Editing a minibinder against a cyanobacterial pilin-like protein

This site asks a binder to cover exposed hydrophobic and aromatic side chains while accommodating the acidic and basic groups around them. The target is a type IV pilin-like G/H family protein from Cyanophyceae, possibly a single domain of it, and the binder is a helical protein of 70 residues.

Target: MLKCGPVKQSAVEENIESINLAQEAHFSEKKSFANDFNKLGIRLQKQGDDYEYSTRATSSAAFSYGISQSKGLNSYVGAVFVVPATGVKSKAAATREMTTVTILCQANAPGAMKPVEPAYQNGEVACGSNTTEIYRYSP

Starting binder: SFLRRLRALARRRASPEEVDRAIMDMLRRIFPDVLDGLDPDSPEARARLRAHGGVYDVKLRTFEDLRAAA

This is the structural model for those sequences.
Amino acid sequence: MLKCGPVKQSAVEENIESINLAQEAHFSEKKSFANDFNKLGIRLQKQGDDYEYSTRATSSAAFSYGISQSKGLNSYVGAVFVVPATGVKSKAAATREMTTVTILCQANAPGAMKPVEPAYQNGEVACGSNTTEIYRYSP
Amino acid sequence: SFLRRLRALARRRASPEEVDRAIMDMLRRIFPDVLDGLDPDSPEARARLRAHGGVYDVKLRTFEDLRAAA
């Protein structure tokens, strides 16, 4: 019998990862991130029982949200940053014109408050205030 | 998450065939609309997913970086 909390949080983490992958594909094809969840072409339903998903973009980043629909569940924010490959340590990444850096952050308190977005500054990706890193990838 | 799965594959030195299958399984799950009704196991479906947004190549590179760091 599955536990409610870990199963629900694992599912939301996978769903945000899916949104971020769709944004990476969108950027590769269109040279911009999508500002509208519906433009991503993924099967994930925006309005779920436990989470509402959304995404927004700047010229160099996509942010993806899983906003808790339950007082006992924590909201999430993930980010994809597109940065010059010369700003990363990997030799293989340095031969590319641009590369991506990703992070997933969980709000420290449960509830529907929108989490502060992660930032990429000085070659480092980091979660914002009152959120805690679940994972990152920086090549 | 898929990143955790790639880390596990890198740690156990999974074969190129296992890595390919994991990446393709992820792409089929996330981008079903790219298949446009094709049999998901067909060569045509594979080619369409393989070409979509360069995501396959990004994730293969991620695996290679993780393997090199392991």

All structures here, and all verdicts on whether binding rises, falls or holds, come from computation and not measurement. Each step edits the best design so far, called the parent. Edited positions always belong to the binder.

Step 1 is I30L, in helix 2, where isoleucine rests against target S18 and L21. The I30L variant looks like a worse predicted binder than the parent, and is dropped. Leucine reaches the same residues, so the contacts do not explain the loss, though its different branching may fit less well.

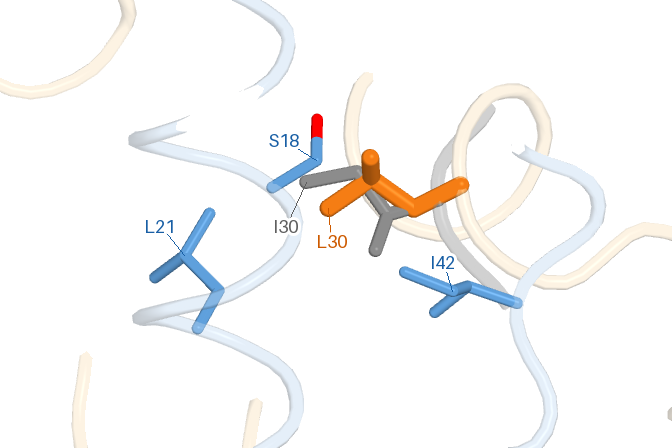
I30L beside target S18, L21 and I42, with the old side chain gray, the new one orange and target residues blue. These views use one predicted model apiece and draw its polar contacts as dashes; the discussion ignores those that don't recur across predictions.

Step 2 is K59L, in helix 3. The lysine lies against target L21 and forms a salt bridge with target E24. Should the binder carry K59L, its affinity is expected to rise, so this becomes the parent. Leucine gives up the bridge but keeps L21, and binder F2 gains contact with target E14 and E17. A compact hydrophobic partner for L21 may be worth more than an exposed ion pair.

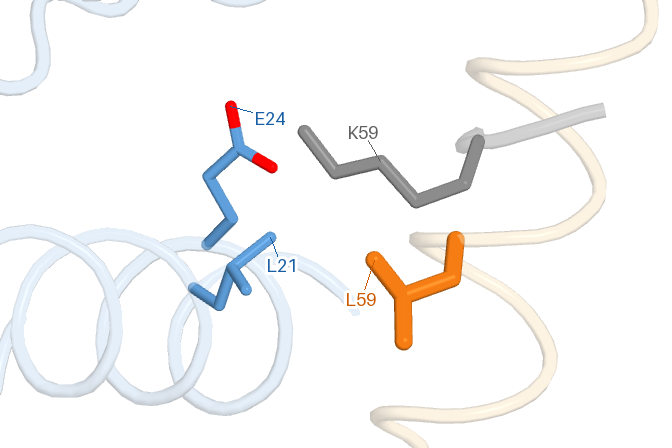
K59L with target L21 and E24.

Step 3 combines R4I and F31L. R4, in helix 1, only grazes target I134, while F31, in a loop, sits against target G41 and I42. With both edits, modelled binding appears unaffected, and the parent stays. I4 has no stable partner, and L31 only brushes G41 and I42. A new hydrogen bond from binder H52 to the G41 backbone may offset the thinner packing.

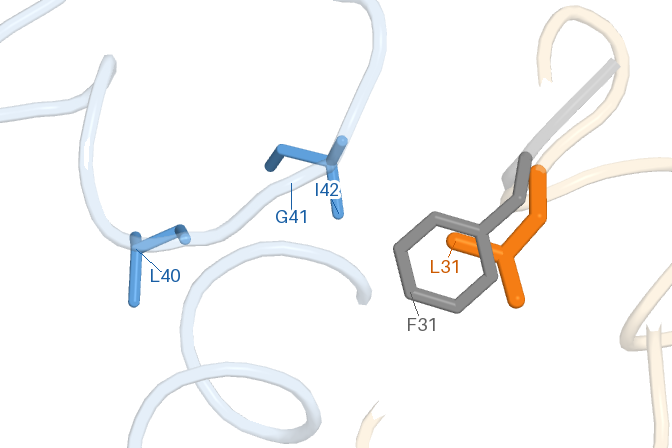
F31L with target L40, G41 and I42.

Step 4 pairs I30L with R61L. In this parent I30 touches target S18, and R61, in helix 3, lies along target R96. For this variant, predicted binding strength shrinks sharply, and it is discarded. L30 touches S18 and L21, while L61 leaves R96 and just reaches target Y137. I30L was unfavorable before, and leucine may suit the polar surroundings of position 61 poorly, but their shares cannot be separated.

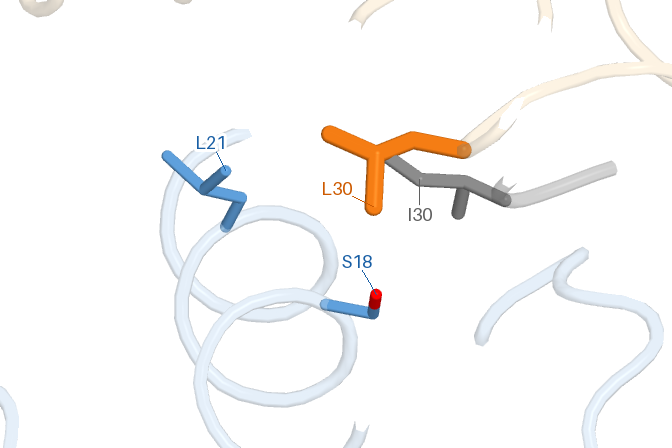
I30L with target S18 and L21.

Step 5 brings F2Y, A45G and D65E. F2, in helix 1, covers target E14, E17, S18 and L21. In helix 3, A45 has no lasting target contact, and D65 bridges to target R96 and hydrogen-bonds to target Y137. My read of the prediction is a probable gain in affinity, and all three are carried forward. Y2 stays against E17 and L21, G45 remains out of contact, and E65 keeps the Y137 bond. Tyrosine plausibly suits a partly polar patch, but no edit can be credited alone.

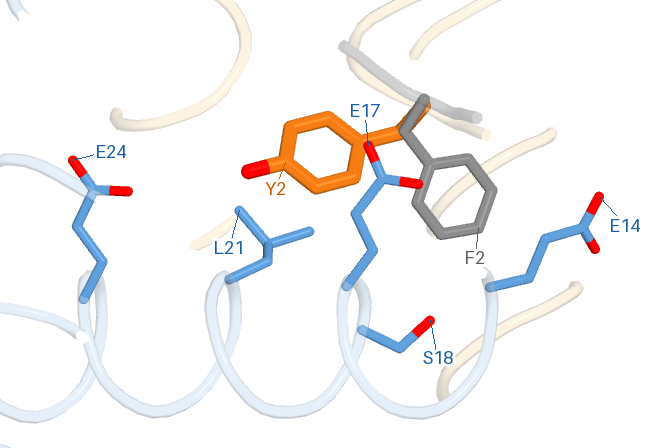
F2Y with target E14, E17, S18, L21 and E24.

Step 6 makes A47E and G53K, both in helix 3. A47 has no steady partner, and G53 skims target A25 and E29. The variant looks like a better predicted binder and becomes the parent. E47 lightly touches target K39, K53 makes no lasting contact, and binder R50 now lies against E29, near target K30. These contacts explain little, though replacing a glycine may steady the helix.

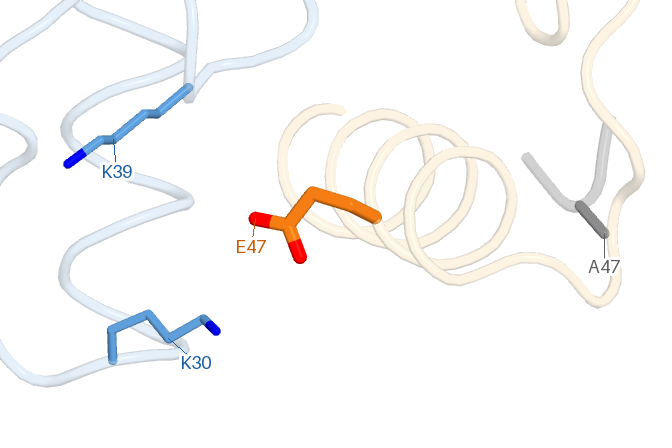
A47E with target K30 and K39, the old binder laid onto the new pose.

Step 7 is P40D, at a loop position that does not engage the target. With P40D, affinity is expected to hold steady, and the parent is retained. The aspartate also finds no partner, which probably accounts for the indifference.

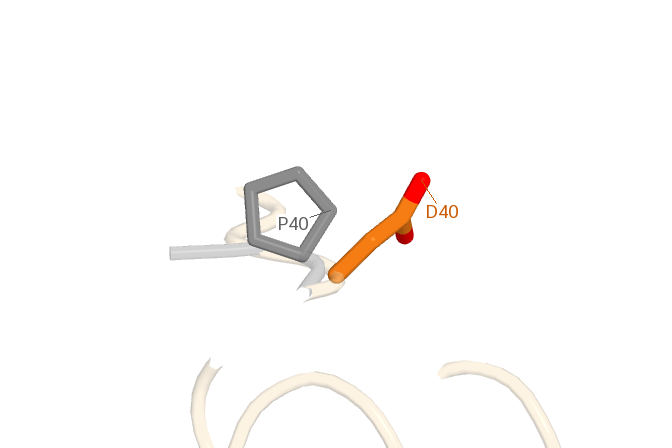
P40D, with no target residue close enough to draw.

Step 8 is R50S, in helix 3. The arginine leans on target E29, close to the like charge of target K30. In the presence of R50S, computed binding appears unchanged, and the edit is not kept. Serine hydrogen-bonds to E29, so lost packing may be balanced by that bond and by relief from repulsion.

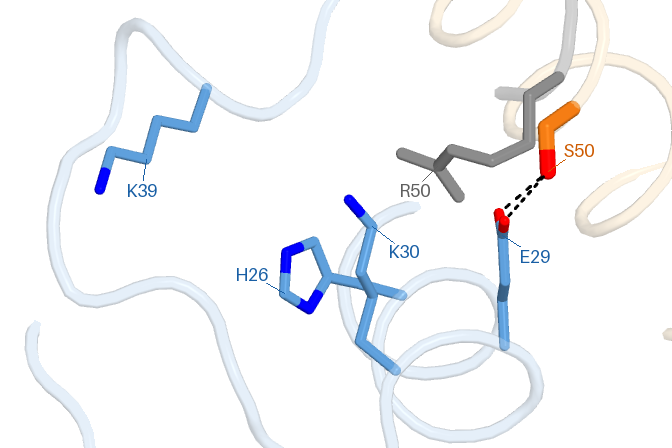
R50S with target H26, E29, K30 and K39.

Step 9 is L59Y, replacing a leucine that sits against target L21. For the L59Y variant, predicted binding weakens greatly, and leucine stays. Tyrosine still meets L21, but the pose shifts: binder Y2 loses target E14, and binder L3 loses its backbone hydrogen bond to target E17. The ring is probably too bulky for this spot.

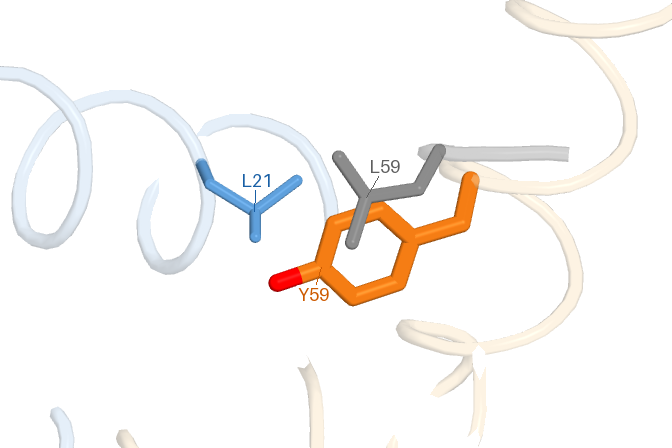
L59Y with target L21.

Step 10 joins R4A in helix 1 with D39G in a loop. Neither original residue holds a steady target contact. The prediction reads as probably no real difference, so the parent stands. Neither replacement engages the target, and although binder F31 loses target I42, both positions seem peripheral.

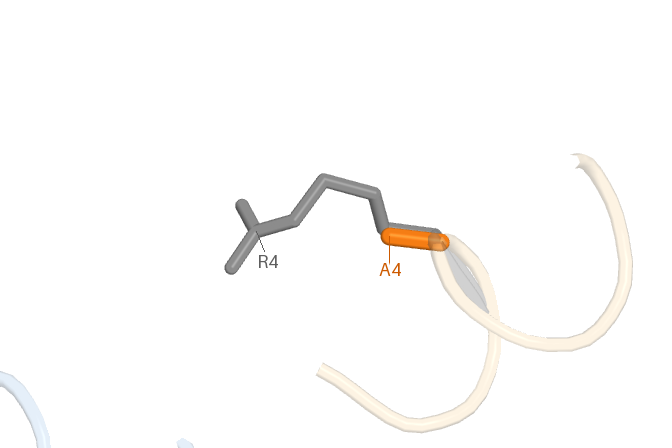
R4A, with no target residue within drawing range.

Step 11 combines R50A and L59M. R50 lies against target E29 near K30, and L59 against target L21. This variant looks like a worse binder in the model and is set aside. A50 scarcely reaches E29 and M59 keeps L21. New backbone bonds to target R43 appear, but binder Y2, L3 and R29 lose contacts with target E14 or E17. Since position 50 tolerated serine, the flexible methionine is the likelier cause, though it is not tested alone.

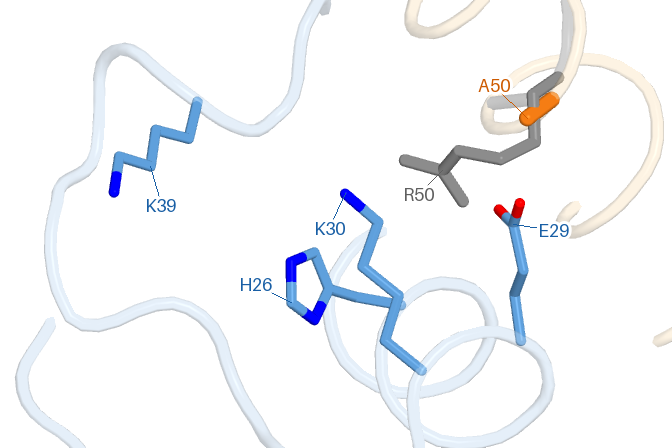
R50A with target H26, E29, K30 and K39.

Step 12 makes D36Y and R61Q. D36, in a loop, forms a salt bridge with target R43, and R61 lies along the like-charged target R96. Should the binder carry both, its predicted affinity stays level, and neither is adopted. Y36 loses the bridge and Q61 only grazes R96. Either both contacts matter little, or reduced repulsion offsets their loss.

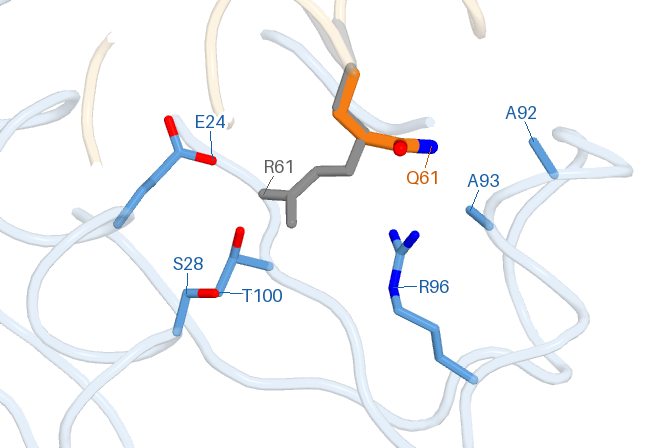
R61Q with target E24, S28, A92, A93, R96 and T100.

Step 13 pairs L3Y with E65H. L3, in helix 1, rests on target Y135 and Y137 and bonds through its backbone to target E17. E65 bridges to target R96 and hydrogen-bonds to Y137. With these edits, modelled binding appears greatly diminished, and the parent is kept. Y3 retains E17 and Y137 but loses Y135. H65 keeps the Y137 bond and touches target P139, but forfeits the salt bridge. Either loss could be responsible.

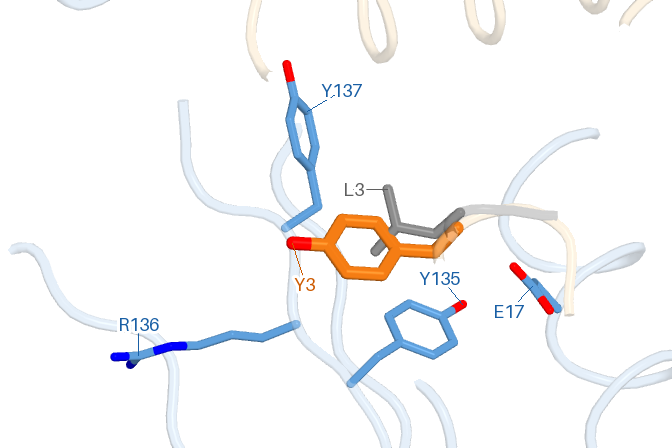
L3Y with target E17, Y135, R136 and Y137.

Step 14 is D33Q with R50D. D33, in a loop, pairs with target R43, and R50 sits against target E29. For this variant, predicted binding strength persists, and the parent is unchanged. Q33 makes only faint contact with R43, and D50 places a negative charge near E29. New backbone bonds from binder R28 and I30 to R43 may compensate.

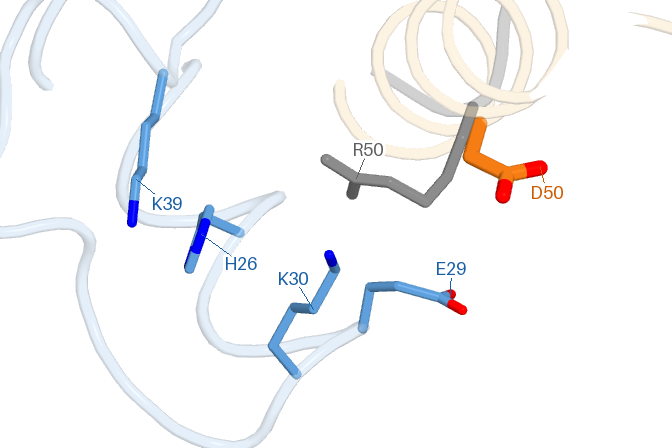
R50D with target H26, E29, K30 and K39.

Step 15 is L66Y, in helix 3, where leucine lies against target Y137. My read of the model is a probable loss in affinity, so the edit is left behind. Tyrosine still contacts Y137, but binder V55 loses target L21. The larger ring may displace the helix enough to loosen packing farther along it.

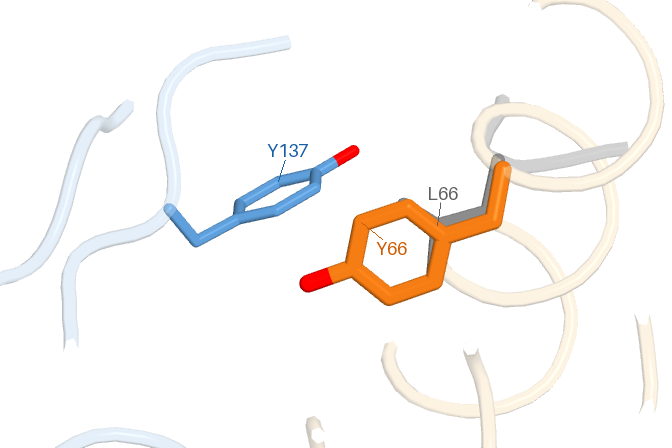
L66Y with target Y137.

Step 16 brings I30A, V55Y and R61Q. I30 touches target S18, V55 in helix 3 covers target L21 and A22, and R61 flanks target R96. The variant looks like a worse predicted binder and is not taken up. A30 leaves S18 and just brushes target R43, Y55 extends to target A25, and Q61 stays against R96. The pose shifts, separating binder Y2 from target E14 and E17. R61Q was tolerated alongside D36Y, so lost bulk at 30 or added bulk at 55 seems the likelier cause.

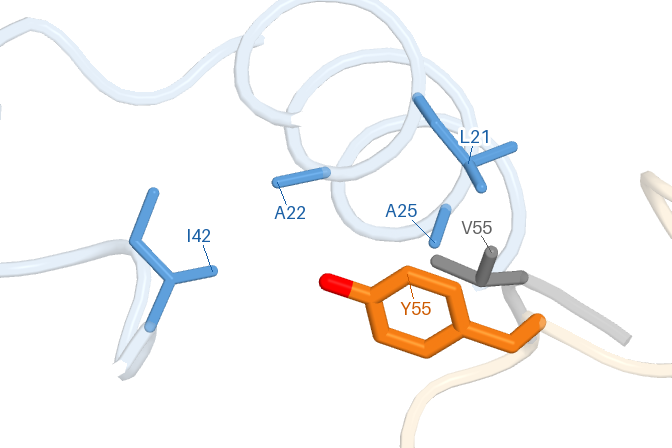
V55Y with target L21, A22, A25 and I42.

The best design overall comes from step 6 and carries F2Y, A45G, A47E, G53K, K59L and D65E. It is predicted to bind far better than the start, with a confidently modelled interface.

Final binder: SYLRRLRALARRRASPEEVDRAIMDMLRRIFPDVLDGLDPDSPEGRERLRAHKGVYDVLLRTFEELRAAA

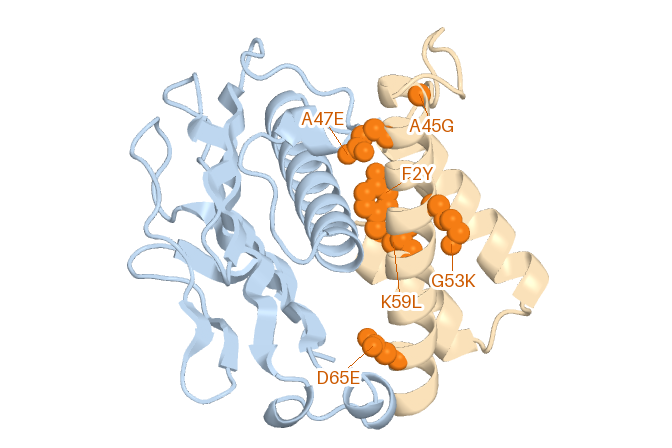
The final complex, with the target pale blue, the binder pale orange and side chains that differ from the start as orange spheres.

The predictions favor a binder that covers two patches. On the target helix running from E14 to A25, they favor compact aliphatic side chains: leucine at binder position 59 and valine at 55 against target L21, and isoleucine at 30 against target S18. An aromatic residue at 2 spans that helix, while the backbones of 2 and 3 bond to target E17. At the target strand bearing Y135 and Y137, they favor leucines at 3 and 66, with an acid at 65 that reaches both Y137 and target R96.

The rim is more forgiving. Binder positions 4, 39, 40 and 50 accept substitution, and either salt bridge to target R43 can go with little predicted cost in the combinations tried. At 61, arginine or glutamine appears acceptable, while leucine is suspect. The main thing to avoid is extra bulk in the packed interface: tyrosine at 59 or 66 lowers predicted affinity alone, and at 3 or 55 it does so in company with other edits. Changing the isoleucine at 30, even to leucine, is also disfavored.